Researcher: The target is SirA, the sporulation inhibitor of replication protein from Bacillaceae.

Target sequence: MREYNIYIIKDDVANDYYGLEAKLFQLFEENRRAKGYLKEVTDQQIRFIIKPVAIGSLDKFIRQQLQDVEGYSCMGNKHFIIMDEMNSQSGLYLDREHITLFSEGAYDAEACFFEVLRKFHPYFMAIDFVHKRYGWLRPIKSLEFVQYP

Starting binder sequence: MRTFDFILTGYDEEGRLVENLYIRVSVEEVTEEVEELLEEVRELAREYRKATKQKERARLLSEVQKILHRLRKILGPGIRIEPEALN

Modelled complex:
Amino acid sequence: MREYNIYIIKDDVANDYYGLEAKLFQLFEENRRAKGYLKEVTDQQIRFIIKPVAIGSLDKFIRQQLQDVEGYSCMGNKHFIIMDEMNSQSGLYLDREHITLFSEGAYDAEACFFEVLRKFHPYFMAIDFVHKRYGWLRPIKSLEFVQYP
Amino acid sequence: MRTFDFILTGYDEEGRLVENLYIRVSVEEVTEEVEELLEEVRELAREYRKATKQKERARLLSEVQKILHRLRKILGPGIRIEPEALN
């Protein structure tokens, strides 16, 4: 079972740390392990760099985007996609500080949630602490090919 | 039509109530297969109450959702599932 914490990073932080995502990941990783004063300091640092999740707005947006998707269901602020044919399923849980995404089997169900999230906000960062994987759901500097003038 | 109610109650490691999910399943025809699936939901609800970590509860809820999905496919219009969640 894969688990991701997904944060909305503030616009200026996302742009300033483009290419330096490892430093953001290190902060989240240190905070996860921290205790006492170090936990307090890293909590404050994280609060300064993230945006709160607009739970109500995001919940409505997810329902609207996925209402006609077979295998989609929801229960409160929890959203589910089950794709039997793909042996794929995912659950998305909304909280104020971050989103938690749980996934099993193939990646199809979680990819569906990622597509919805990247439409909602440009600066979602997903973190899998167990496998030390992290990245943006949408490229920070999405390039359409730069054409020569 | 018969109605089956399931409550998924979650507690944290300190024993504090963190979650209370209500699921109502209404079935027009209760076959042996349907009865087995509903009993699996009931077992998962008992396990849910014992889990103290969010990841364990998420796994159990994932299993519940798989069973509900299967019930929807088997029974088609003969099933109604009314999810009810306390925020």
């Amino acid at each position: 079972m894969r688990e991701y914490n997904i944060y909305i990073i503030k616009d200026d932080v996302a742009n300033d740390y483009y290419g330096l995502e490892a430093k953001l990941f290190q902060l989240f990783e240190e905070n996860r392990r921290a205790k006492g004063y170090l936990k307090e300091v890293t909590d404050q640092q994280i609060r300064f760099i993230i945006k709160p999740v607009a739970i109500g707005s995001l919940d409505k947006f997810i329902r609207q985007q996925l209402q006609d998707v077979e295998g989609y269901s929801c229960m409160g602020n929890k959203h589910f996609i089950i794709m039997d044919e793909m042996n794929s399923q995912s659950g998305l849980y909304l909280d104020r500080e971050h989103i938690t995404l749980f996934s099993e089997g193939a990646y199809d169900a979680e990819a569906c949630f990622f597509e919805v999230l990247r439409k909602f906000h440009p600066y979602f960062m997903a973190i899998d602490f167990v496998h030390k994987r992290y990245g943006w759901l949408r490229p920070i500097k999405s390039l359409e090919f730069v054409q020569y003038p | 039509m018969r109605t089956f109610d399931f409550i998924l109650t979650g507690y944290d490691e300190e024993g504090r109530l963190v979650e209370n999910l209500y699921i109502r399943v209404s079935v027009e025809e209760v076959t042996e297969e349907v009865e087995e699936l509903l009993e699996e939901v009931r077992e998962l609800a008992r396990e849910y109450r014992k889990a103290t970590k969010q990841k364990e509860r998420a796994r159990l809820l994932s299993e519940v959702q798989k069973i509900l999905h299967r019930l929807r496919k088997i029974l088609g219009p003969g099933i109604r599932i009314e999810p009810e969640a306390l925020n």

Modeller: All structures and binding outcomes here are computed predictions, with no experiment behind them.

Researcher: In the binder's second helix, H69 rests against target I82 and hydrogen-bonds to D84. Will the target be bound less tightly after H to K at position 69?

Modeller: Yes, far less tightly, by prediction. No reliable bound arrangement emerges. Lysine might seem suited to the acidic D84, so the contacts don't explain this. H69 stays.

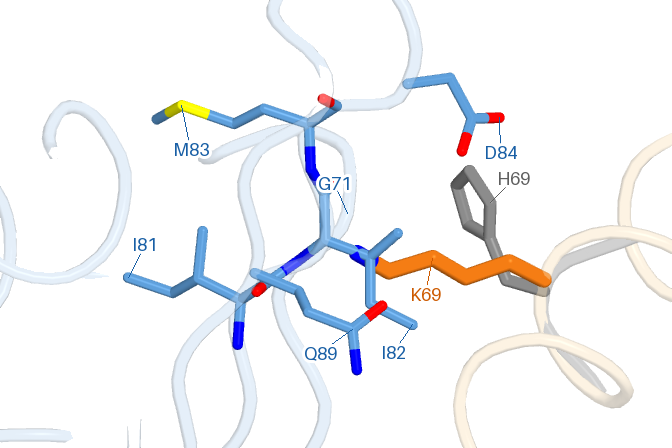
H to K at position 69, overlaid on the earlier pose near target I82 and D84, with the old side chain gray, the new orange and target residues blue. In every panel, a dashed line is a polar contact in that particular model; the text counts only contacts that most of the models share.

Researcher: Binder K55, in the same helix, forms a salt bridge with target E3 and touches F102. Does K to R at position 55 make the association less stable?

Modeller: No, the modelled association becomes more stable. Arginine keeps the bridge and trades F102 for target M1, lying against it and hydrogen-bonding to its backbone. Its broad charged tip probably serves two partners at once. This becomes the best design so far.

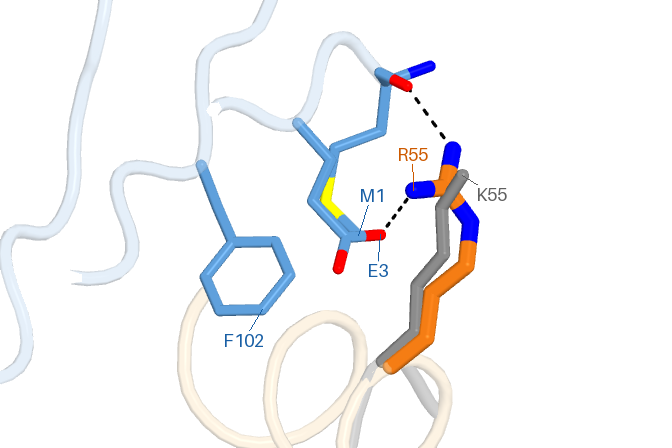
K to R at position 55, with target M1, E3 and F102.

Researcher: E19, on the binder's second strand, forms a salt bridge with target K78. Your verdict on E to P at position 19: tighter, looser or the same?

Modeller: Much looser in the prediction, with no dependable placement on the target. Proline removes the charge and probably disturbs the strand too. E19 stays.

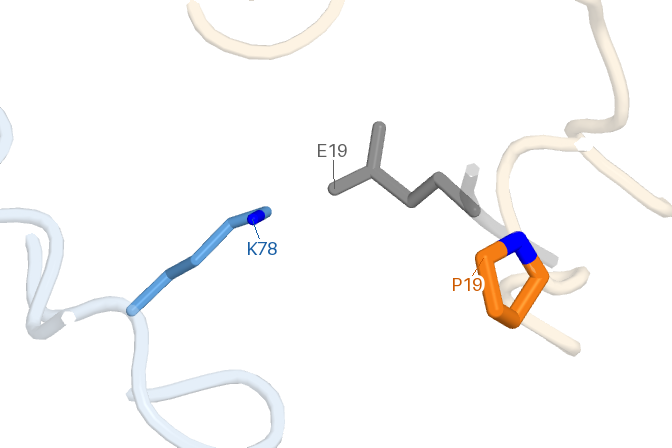
E to P at position 19, overlaid on the earlier pose beside target K78.

Researcher: Binder L61, in the second helix, nestles against target M75, K78 and F80. What does L to F at position 61 do to the interaction?

Modeller: It is predicted to loosen it greatly. The ring adds target Y93, but the binder shifts: its R55 leaves target M1, and its S62 loses a hydrogen bond to target Q89. Phenylalanine is probably too bulky, and leucine stays.

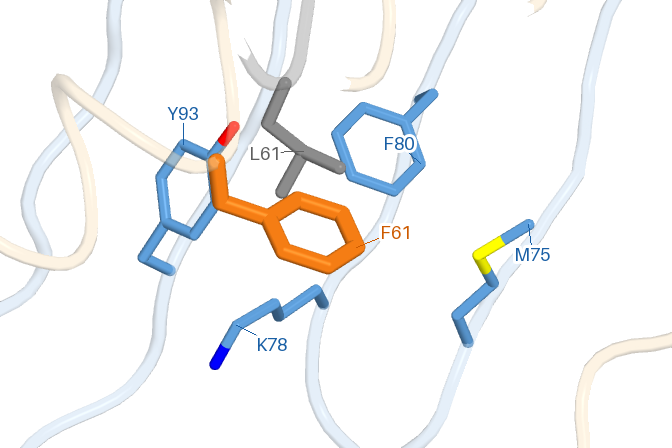
L to F at position 61, with target M75, K78, F80 and Y93.

Researcher: Will the target be held less tightly after E to K at position 19, replacing the binder's partner for target K78?

Modeller: Yes, the predicted hold is far weaker, and no convincing complex forms. Two lysines likely repel where opposite charges attracted, so the candidate is dropped.

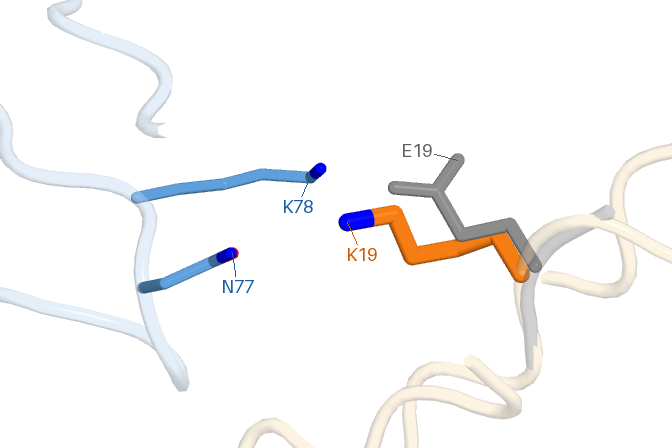
E to K at position 19, overlaid on the earlier pose beside target N77 and K78.

Researcher: Binder R55 holds target M1 and E3. Does R to P at position 55 destabilize the association?

Modeller: Yes, severely, in the prediction, which finds no trustworthy docking. Proline cannot replace arginine's polar contacts and may distort the helix. R55 stays.

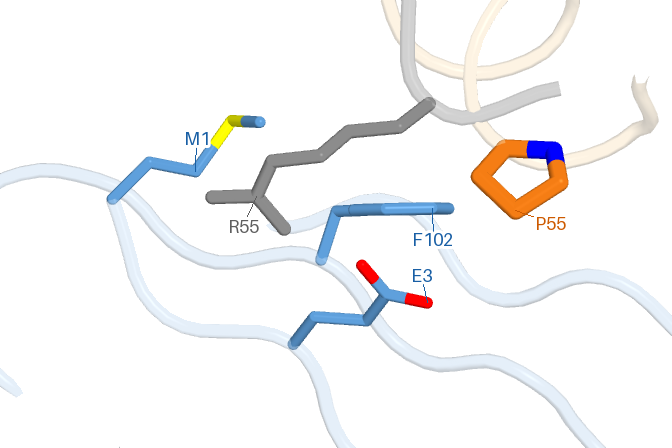
R to P at position 55, with target M1, E3 and F102.

Researcher: Further along that helix, binder K66 touches target Q89 and pairs with E104. Is binding tighter, looser or the same with K to G at position 66?

Modeller: Far looser, as modelled, and the binder's placement becomes uncertain. Glycine gives up both side-chain contacts and probably makes the helix floppier. K66 stays.

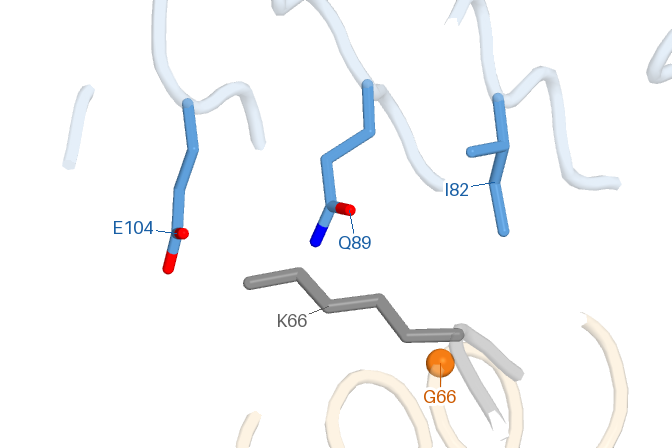
K to G at position 66, with target I82, Q89 and E104.

Researcher: Binder R72, also in that helix, only grazes target S73. Say what R to N at position 72 does.

Modeller: It loosens the predicted interaction sharply, leaving no credible complex. So faint a contact doesn't explain that, though asparagine may suit the helix poorly. R72 stays.

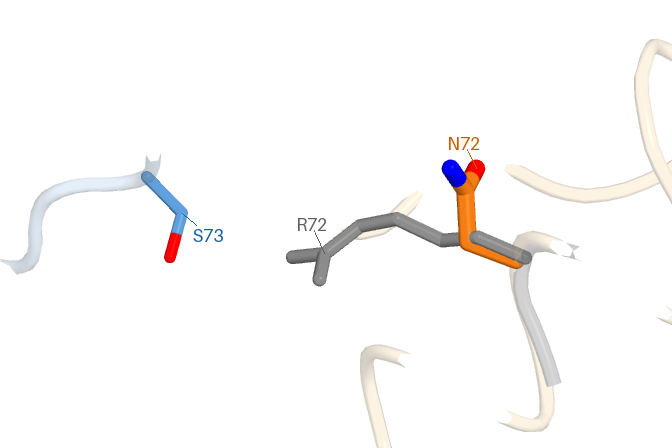
R to N at position 72, with target S73.

Researcher: Binder H69 still meets target I82 and D84. Will binding be less tight after H to M at position 69?

Modeller: No, about equally tight, by prediction. Methionine lies against target G71 and I82 without the D84 hydrogen bond, suggesting that this bond is dispensable. With no clear gain, H69 remains.

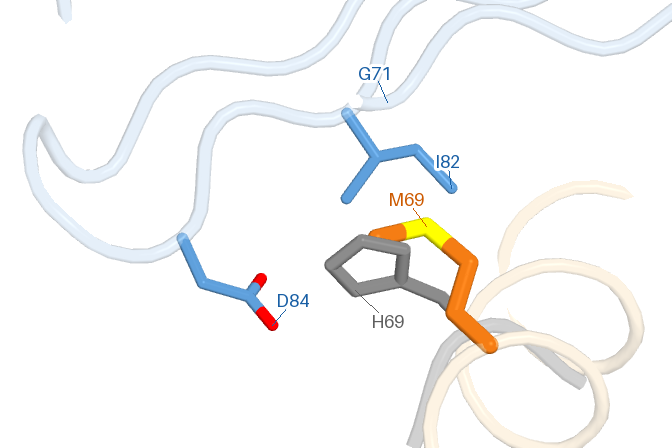
H to M at position 69, with target G71, I82 and D84.

Researcher: One candidate combines A to F at position 58, H to R at position 69 and A to W at position 85. In the binder's helix, A58 sits against target Y93 and F102, and H69 meets target I82 and D84. Its A85, on the third strand, skims target M75 and G76. Is the association less stable?

Modeller: Yes, far less stable as computed, with no reliable arrangement. Crowding at 58 or a long positive side chain at 69 could be responsible, but the effects can't be separated. None is kept.

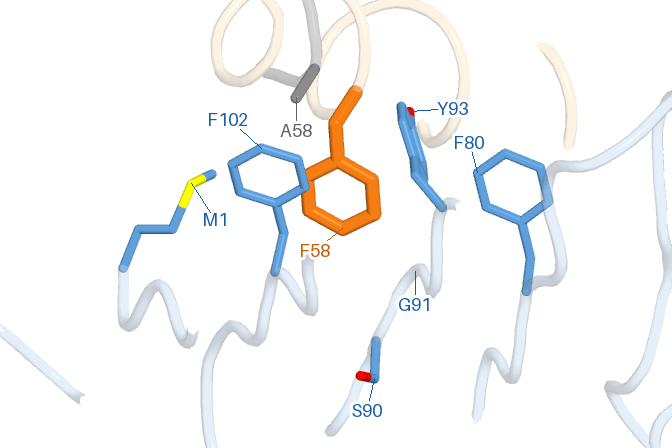
A to F at position 58, with target F80, Y93 and F102.

Researcher: Binder S62, midway along the helix, hydrogen-bonds to target Q89. What is the verdict on S to L at position 62?

Modeller: Much tighter predicted binding. Leucine fits against target Q89, S90 and E104, while binder Q65 and K66 gain contact with target I82. Burying more surface seems to outweigh the lost polar links, including binder K66 to target E104 and binder H69 to target D84. This is now the best design so far.

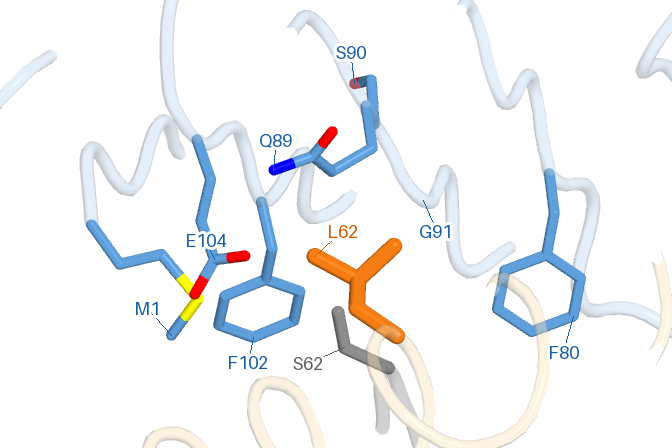
S to L at position 62, with target Q89, S90 and E104.

Researcher: Binder Q54, early in the helix, leans on target F102. What does Q to R at position 54 do?

Modeller: Nothing notable; the modelled interaction holds. Arginine merely brushes target T100, so the F102 contact here probably contributes little. Q54 stays.

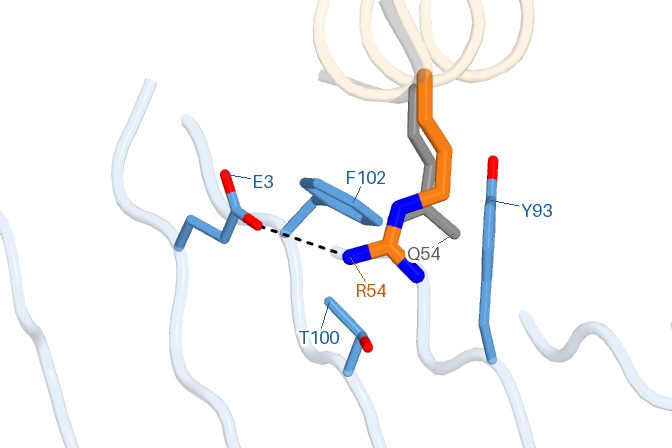
Q to R at position 54, with target T100 and F102.

Researcher: Binder H69 now touches just target I82. Will the target be bound less tightly after H to N at position 69?

Modeller: No, it is expected to be bound about as tightly. Asparagine keeps I82 and hydrogen-bonds to target D84, which also pairs with binder K73. These links may be too exposed to water to add much. H69 stays.

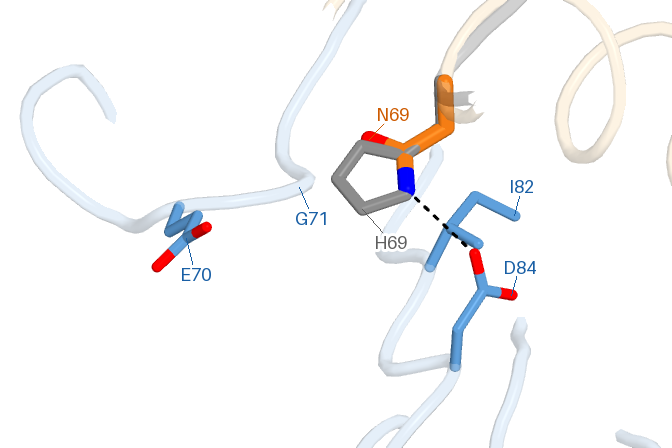
H to N at position 69, with target I82 and D84.

Researcher: Binder E19 still pairs with target K78. Does E to Y at position 19 make the association less stable?

Modeller: Yes, much less stable in the prediction. Tyrosine touches K78 and hydrogen-bonds to it, but binder L21 loses K78 and binder L62 loses target Q89. A neutral ring seems a poor substitute for the charge pair, and it is discarded.

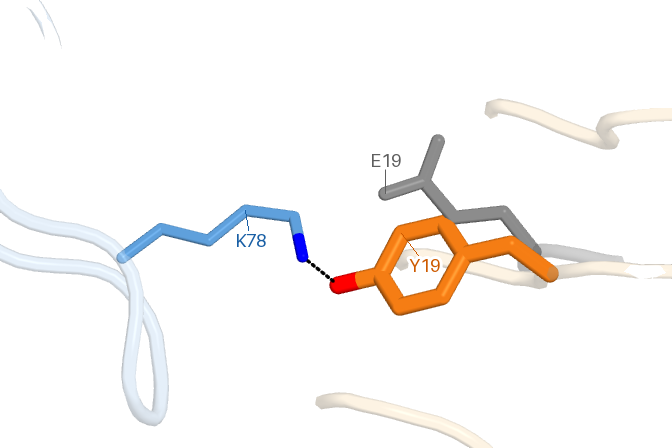
E to Y at position 19, with target K78.

Researcher: Binder A58 lies against the rings of target Y93 and F102. Tighter, looser or the same for A to Q at position 58?

Modeller: Far looser, as computed. Glutamine keeps both rings, adding target T100 and a backbone hydrogen bond with Y93, yet binder Q54 loses target F102 and binder R55 loses target M1. The longer side chain probably pries this end of the helix away. A58 stays.

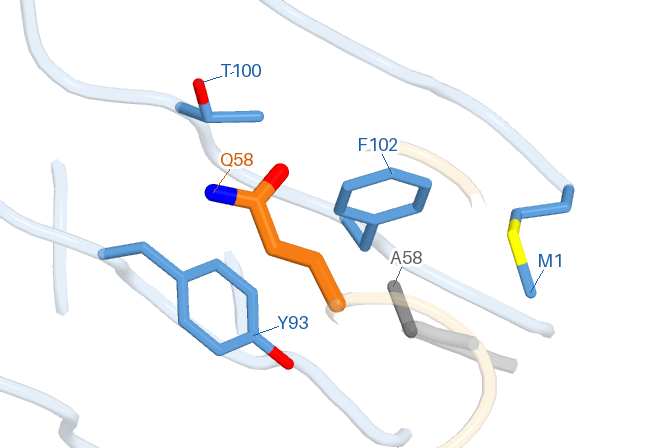
A to Q at position 58, with target M1, Y93, T100 and F102.

Researcher: Say what E to N at position 19 does, given that glutamate's salt bridge to target K78.

Modeller: It loosens the predicted interaction, though less drastically than the other replacements here. Asparagine hardly reaches K78, and binder L21 loses it too. Both length and negative charge appear to matter, so E19 remains.

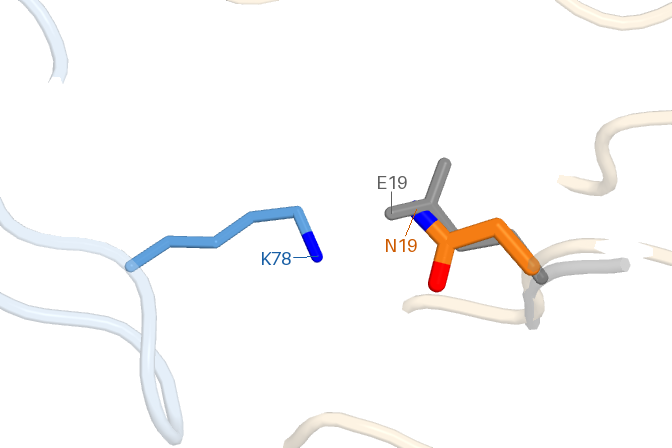
E to N at position 19, with target K78.

Researcher: Take A to I at position 58, R to K at position 59 and K to T at position 66 together. Binder A58 touches target Y93 and F102, binder R59 touches target M1, and binder K66 touches target I82 and Q89. Will binding be less tight?

Modeller: Yes, far less tight, by prediction. Isoleucine adds target K78, F80, G91 and L92, lysine adds target F102, and threonine scarcely reaches I82. Binder R55 loses its hydrogen bond to target M1. Crowding at 58 would fit the earlier candidates, as would shortening 66, but neither is isolated here. All three are dropped.

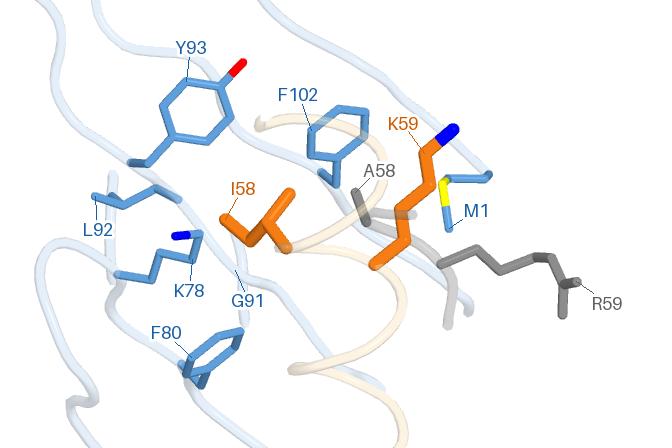
A to I at position 58 and R to K at position 59, with target M1, Y93 and F102.

Researcher: Another candidate has Y to R at position 22, E to R at position 63 and P to Q at position 83. On the binder's strands, Y22 has no consistent target contact and P83 touches target M75. Its helix residue E63 sits near the similarly charged target E104. Is the association less stable?

Modeller: No, it is predicted to be more stable. Binder R63 forms a salt bridge with target E104, while target M75 stays against binder Q83 and is grazed by binder R22. Turning repulsion into attraction is a plausible reason, though no single change can be credited. All three enter the best design so far.

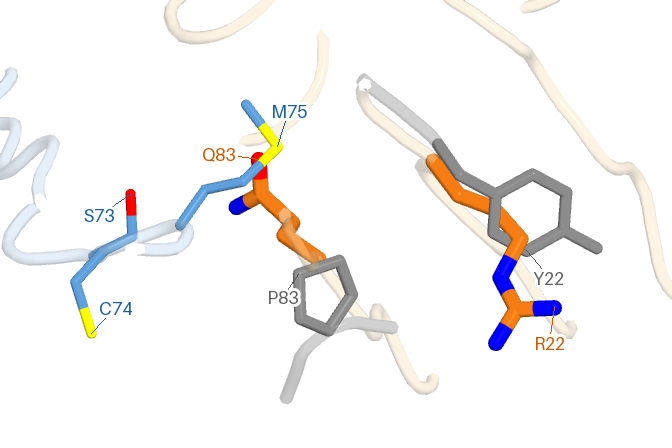
P to Q at position 83 and Y to R at position 22, with target S73, C74 and M75.

Researcher: In this design, binder Q54 still rests on target F102. Your verdict on Q to R at position 54 here?

Modeller: About the same predicted binding. Arginine now pairs with target D95 and hydrogen-bonds to T100, and binder K73 pairs with target E70. Such contacts may only repay the cost of shedding water. Q54 stays.

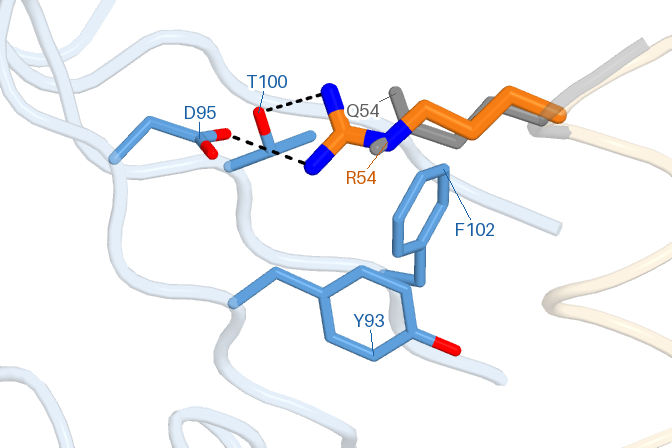
Q to R at position 54, with target D95, T100 and F102.

Researcher: Which design is best overall?

Modeller: The one carrying R22, R55, L62, R63 and Q83, which is predicted to bind far better than the start, with a confidently modelled interface.

Its sequence: MRTFDFILTGYDEEGRLVENLRIRVSVEEVTEEVEELLEEVRELAREYRKATKQRERARLLLRVQKILHRLRKILGPGIRIEQEALN

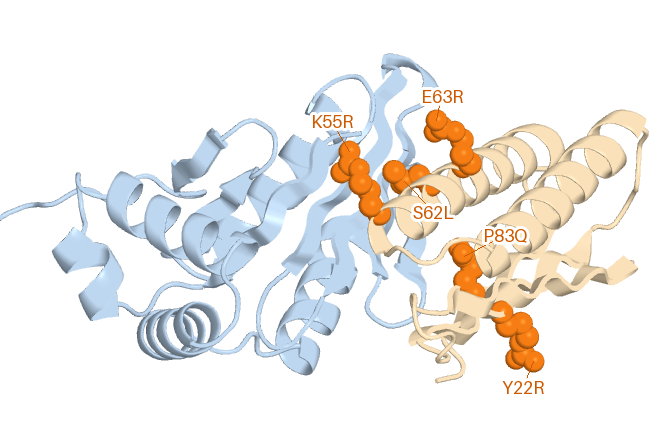
The whole final complex, with the target pale blue, the binder pale orange and side chains that differ from the start as orange spheres.

Researcher: What does this target want from a binder?

Modeller: The predictions favor a helix lying across SirA's strands, with side chains sized to fit. On the binder, that means a small alanine at 58 against target Y93 and F102, leucine at 61 against target M75, K78 and F80, and leucine at 62 against target Q89, S90 and E104.

Around that core, they favor glutamate at 19 for target K78, arginine at 55 for target M1 and E3, and keeping binder K66 and R72. Arginine at 63 suits target E104, though its support comes only from a combined change. Positions 54 and 69 allow some variety, but extra polar contacts there bring no clear gain.

They disfavor larger side chains at 58, phenylalanine at 61, lysine at 69, proline at 55, glycine at 66 and loss of the negative charge at 19. Added contacts seem not to help when they pull neighbouring residues off the target.